# Refining a minibinder against 2,5-didehydrogluconate reductase

The starting design was a 64-residue minibinder that laid its β-strands and loops against the loops and short helical stretches of the target, 2,5-didehydrogluconate reductase.

Target: MAGAWTIRSTVELRGGVRMPVLGLGVWQSPPGDETRNAVLAALRLGYRLVDTARAYRNEEDVGAAIRESGVPRDEVFVTTKLWNSDHGYDSTLRACDESLRRLGLDRLDLYLIHWPVPKLRGETWRAMERLLADGKARAIGVSNYTVRHLDELLASANEPPSVNQVELHPFLLQRELVDHCKAKGIQVEAYGPLVRGHKMENPVLQRVAHRVGRTPAQVLVRWGIEHGLVTIPKSVHEHRIRENADVFGFSLSPADLAALDGLDEGYRTSWDPTDAP

Starting binder: MYEEALERLLKKHPDFVLEKSEENKYYYFFIGYDKKKDMWLVWVVDKDTYKAWAYFYPGNPFSR

Structure prediction before any mutation:
């Protein structure tokens, strides 16, 4: 589908919730002015998805930036995530309320389980389902779930996850996981799309970037969009936030996509959850 | 139990420098920096068996 994507383009999650295809990740963005200014810059440039987490310790700054931006709340898609030590039914409900307080919001657009910590996954998901039913999150999902973890969840869930957020870029295609998510109606959201700055000198990436007249970073972001992923590049620097969003004025040919897909080598910049209990 | 779990972890993973701990009913969560891997990790350690595994820690536990 070579439709005319724009920075305001969305995908439809289960239940009809619209999720922007491009967002700002604030993973490891320092709390305070640095995070607040990055989110403000992104919103002014047209970003409408901001991805944070309890573990990033910057939810307050994200919320402040949204309020300072003047963008209506209903136009901003806000994601945060439940941290590992808060798994459990009651603790999940409390953690969500605490995140809402830190953000200064009365509801999330998406709430995710950050990692598949064992023993409490069932009751944690039941709490997630309660949060969805109560309207505290418009959508619920998971992060770093493998096929095995997703199948365990789906076997007993009343509400399937809308999203699985995982590391994904041309050097880590995760084809089996992506295909499984698509078959189950789960939207894939790619974190670390810029490979944390590694692999930028790769000859194939460089040749595609040269041919389309863009930077390697722009090619990597566009690649995710072309594959139907939601992508959340991270930066605290306004010029990179601008660069990462300037991805709607070109397209990647089928030959470009095939060449980039051929770069898959299972390269992870984060920890591999495959053997996590 | 905490001291033994941490001692066993550090013996097995000498490049790991503990910065912060959390826990739930079943697990200790040891958050720190691995000097060899050059990355932040959270080690999840079973309180009963001391079996351990790690996840990438996406936050900076000391940032303000």

The binder's fourth strand and following loop ran along target W83, W115 and W271, while its earlier strands met target N84, S85 and V117 through K119. All complexes here were modeled, and all binding outcomes are predictions, not measurements. Each trial mutated the best binder so far, called the template.

## Trial 1: F56→A

Binder F56, on strand 4, touched target W27, W115, R196, S270 and W271. Relative to the template, F56→A was predicted to bind better and was kept. Alanine still met W115 and W271 and gained a backbone hydrogen bond to W115, suggesting that a smaller side chain let the strand settle closer.

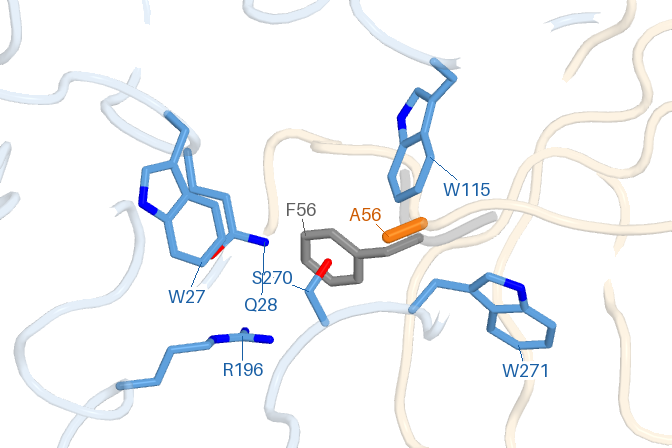
F56→A near target W27, W115 and W271, with the old side chain gray, the new one orange and target residues blue. Each close-up shows one of several predicted models, with close polar atoms joined by dashes; the text follows the consensus of the predictions, so the two can differ.

## Trial 2: Y55→V

Neighboring binder Y55 lay against target W115 and A276 and hydrogen-bonded to the P116 backbone. The Y55→V variant looked like a worse binder in the model. It could not be placed reliably; valine was probably too short to replace the ring.

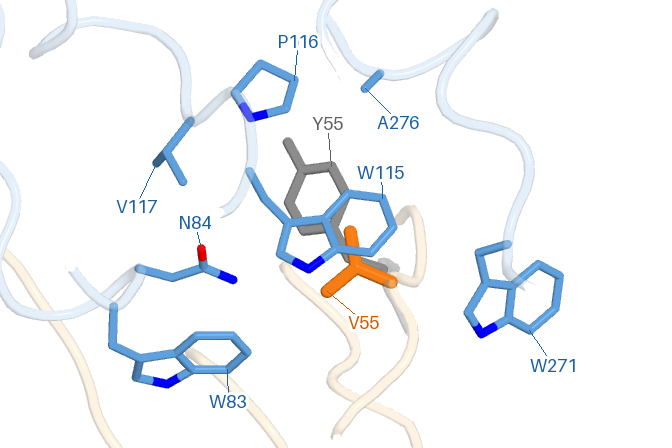
Y55→V near target W115, P116 and A276.

## Trial 3: Y55→F/N60→Y

Binder Y55 changed again, alongside loop residue N60, which had no consistent target contact. The predicted outcome was a large improvement, and both mutations entered the template. F55 nestled against target W115, P116 and A276, while Y60 grazed Q28 and R57. The tyrosine hydroxyl at 55 thus seemed dispensable, although neither mutation could be credited alone.

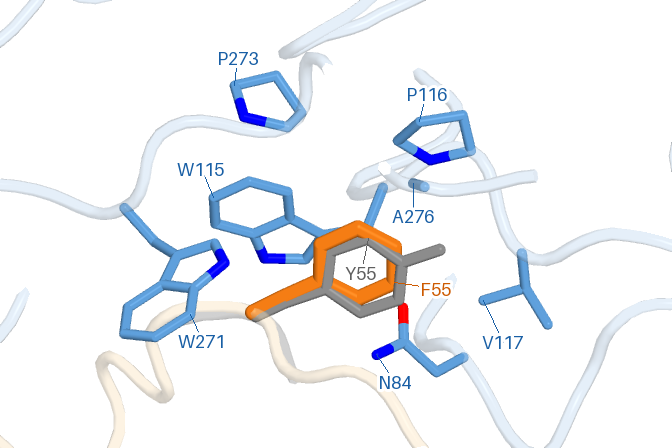
Y55→F near target W115, P116 and A276.

## Trial 4: E22→T/P58→A/Y60→H

Binder E22, on strand 1, hydrogen-bonded to target W83 and S85. In the loop, P58 rested on target A55, Y56 and W83, and Y60 skimmed Q28 and R57. With these mutations installed, the binder was predicted to be far inferior. No dependable arrangement emerged, perhaps because separate footholds were weakened together.

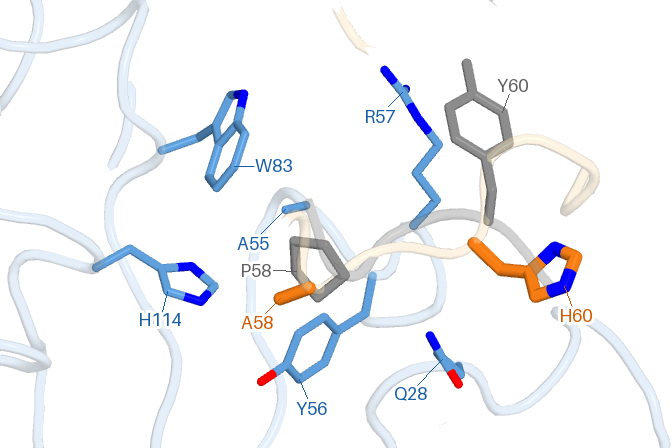
P58→A and Y60→H near target A55, Y56, R57 and W83.

## Trial 5: N24→H/L41→W/D46→Q

Binder loop residue N24 brushed target N84, S85 and L120. On strand 3, L41 touched target W271 and D46 formed a salt bridge with K119. In silico, the mutations sharply lowered affinity. The binder's position became uncertain; losing the charge pair or crowding W271 might have been responsible.

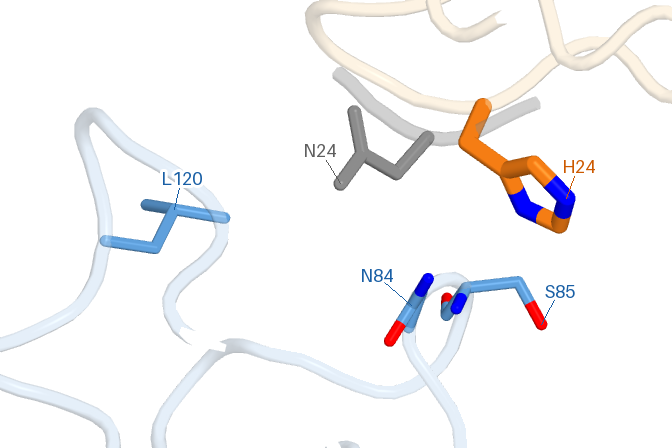
N24→H near target N84, S85 and L120.

## Trial 6: N24→L/P58→K

Binder N24 lay at the interface's edge, while P58 sat against target A55, Y56 and W83. Relative to the template, N24→L/P58→K was expected to bind far worse. Modeling found no convincing fit. Lysine may have been unwelcome near target R57 and R196, but its effect was not isolated.

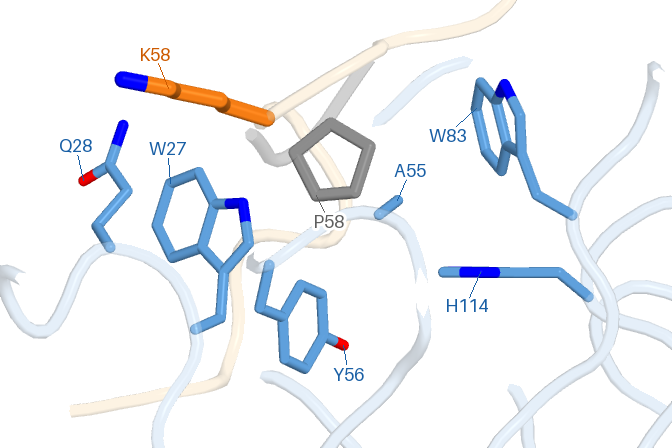
P58→K near target A55, Y56 and W83.

## Trial 7: A54→T/F62→I

Binder A54, on strand 4, touched target W271 and hydrogen-bonded to it through the backbone; loop residue F62 made no lasting contact. The variant looked like a worse binder in the predictions. T54 retained those interactions, I62 stayed free and binder P58 gained contact with target W27, so the contacts did not explain the decline.

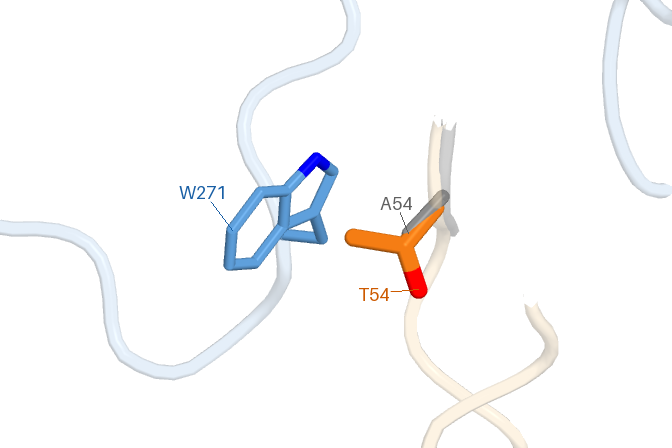
A54→T beside target W271.

## Trial 8: P58→D/F62→H

The next changes replaced binder P58, against target A55, Y56 and W83, and the unengaged F62. The computed outcome was an improvement, and the pair was carried forward. D58 hydrogen-bonded to target Y56 and H114, and H62 lightly touched R57. Binder Y27 and Y60 also gained hydrogen bonds to the backbones of target P118 and A55, respectively. A more polar loop plausibly suited this patch.

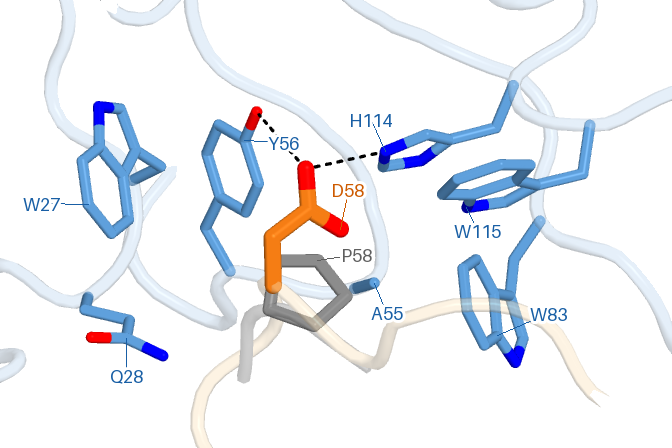
P58→D near target Y56, W83 and H114.

## Trial 9: E23→K/V42→D/A54→W

Binder E23, on strand 1, grazed target S85; V42, on strand 3, leaned on W83; and A54 met W271. With all three replaced, the binder was predicted to be superior and became the template. D42 kept the W83 contact and added a hydrogen bond to target N84, while K23 and W54 preserved their predecessors' contacts. Binder F55 reached W271 as K37 and M39 left it. The added hydrogen bond may have helped, as might the loss of a close like-charge pairing between binder K20 and target R57.

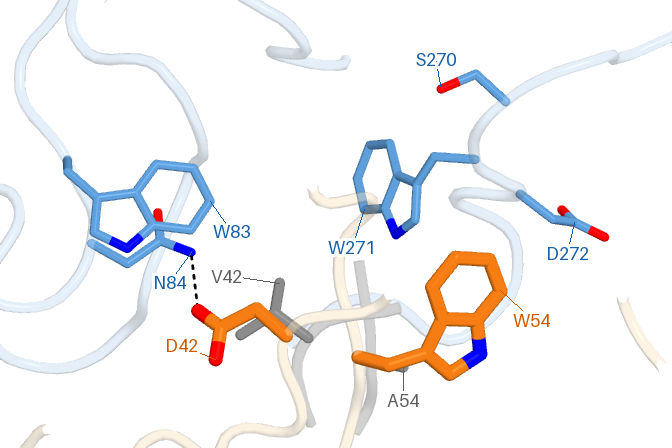
A54→W and V42→D near target W83, N84 and W271.

## Trial 10: F55→L/P61→M

Binder F55 now touched target W115, P116, V117 and W271, while loop residue P61 skimmed Q28. In silico, the mutations greatly reduced affinity. L55 lost P116 and V117, and M61 found no stable partner. As with valine, an aliphatic group seemed a poor substitute for the ring, though removing proline could also have loosened the loop.

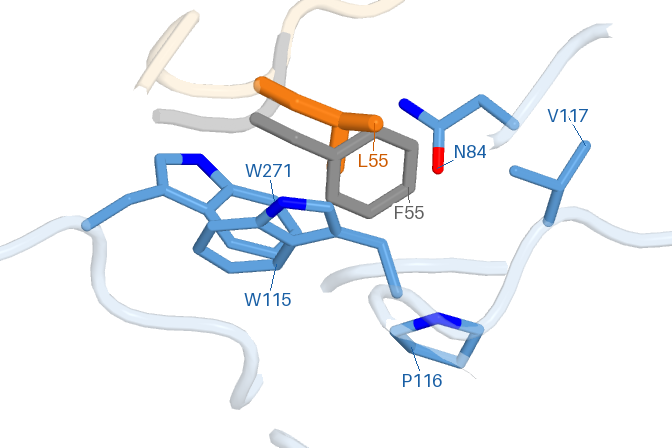
F55→L near target W115, P116, V117 and W271.

## Trial 11: K23→N/D42→K/D46→N

Binder K23 brushed target S85, D42 engaged W83 and N84, and D46 paired with K119. Relative to the template, this variant was predicted to bind far worse. It had no reliable placement, possibly because both strand 3 carboxylates were gone.

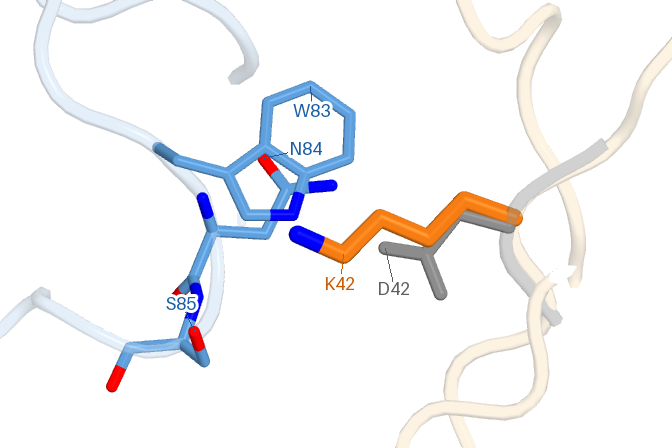
D42→K, laid onto the template's pose, near target W83, N84 and S85.

## Trial 12: D42→L/Y60→I

Binder D42 touched target W83 and hydrogen-bonded to N84, and Y60 lay against R57. In the model, the variant looked like a much worse binder. Its docking was uncertain. Leucine's side chain cannot hydrogen-bond, and isoleucine offers arginine no aromatic face; either loss could have mattered.

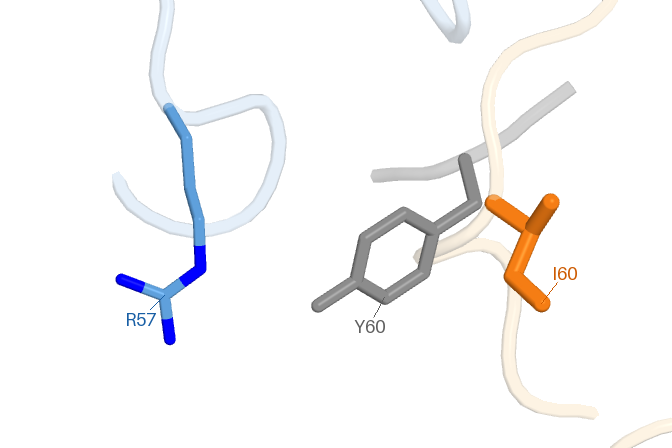
Y60→I beside target R57.

## Trial 13: E22→R/N24→D/Y27→K

Binder E22 hydrogen-bonded to target W83 and S85, with N24 nearby at the rim. Y27, on strand 2, covered target V117, P118 and K119. The predicted outcome was a steep decline. R22 lost the hydrogen bonds and approached target R54, D24 only grazed L120, and K27 kept its bond to the P118 backbone but covered only K119. Charge repulsion and reduced packing probably contributed.

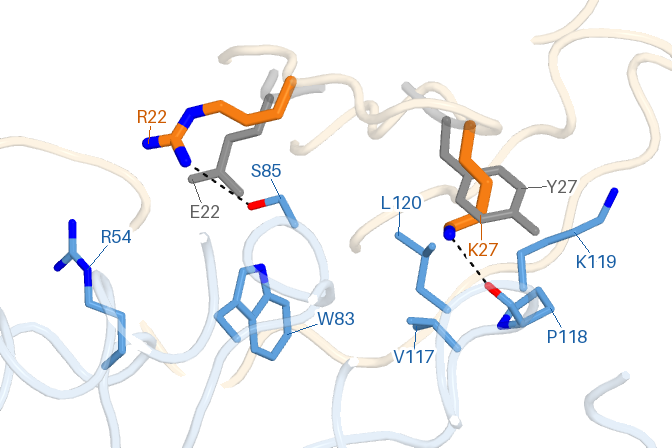
Y27→K and E22→R near target R54, S85, P118 and K119.

## Trial 14: D58→T

In the current template, binder D58 touched target W27 and Y56, hydrogen-bonded to Q28 and formed a salt bridge with R196. With D58→T installed, the binder was predicted to be inferior. Threonine retained none of these contacts, hydrogen-bonding to target H114 instead, which suggested that the negative charge helped anchor the loop.

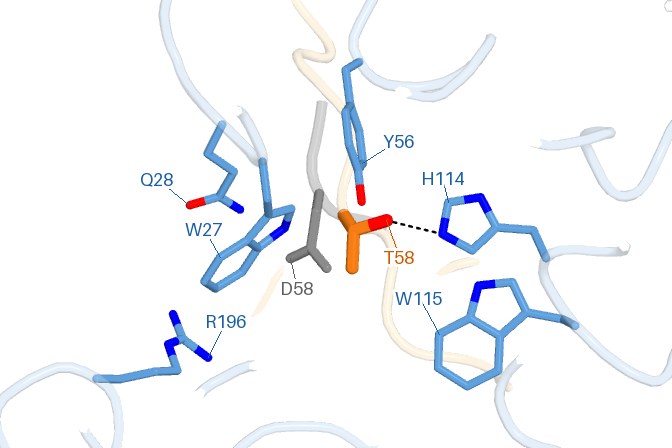
D58→T near target Q28, H114 and R196.

## The final design

The best design came from trial 9 and carried E23→K/V42→D/A54→W/Y55→F/F56→A/P58→D/N60→Y/F62→H. It was predicted to bind far better than the start, with a confidently modeled interface.

Final binder: MYEEALERLLKKHPDFVLEKSEKNKYYYFFIGYDKKKDMWLDWVVDKDTYKAWWFAYDGYPHSR

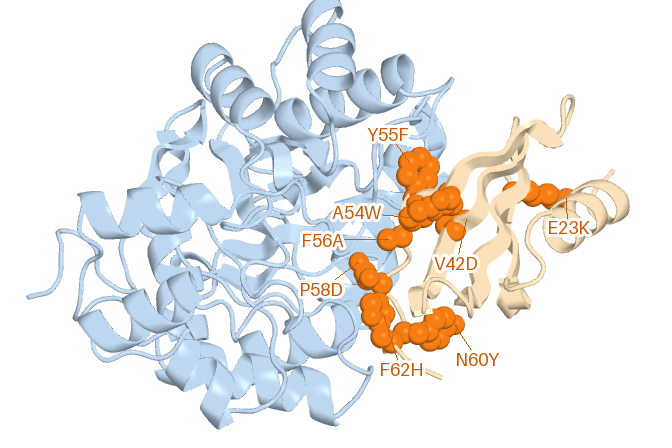
The final complex, with the target pale blue, the binder pale orange and side chains that differ from the start as orange spheres.

## What this target wants

The predictions favored an aromatic ring at binder position 55 against target W115 and P116, alanine at 56, and aspartate at 58 near target Q28 and R196. Single mutations supported each of these preferences.

Combined mutations gave less certain support for binder E22 at target W83 and S85, Y27 over V117 through K119, D42 at N84, D46 opposite K119, and Y60 against R57. Binder position 54 accommodated tryptophan while keeping its backbone bond to target W271.

The predictions argued against aliphatic replacements at binder position 55, a bulky ring at 56 and, more tentatively, positive charges at 22, 42 or 58.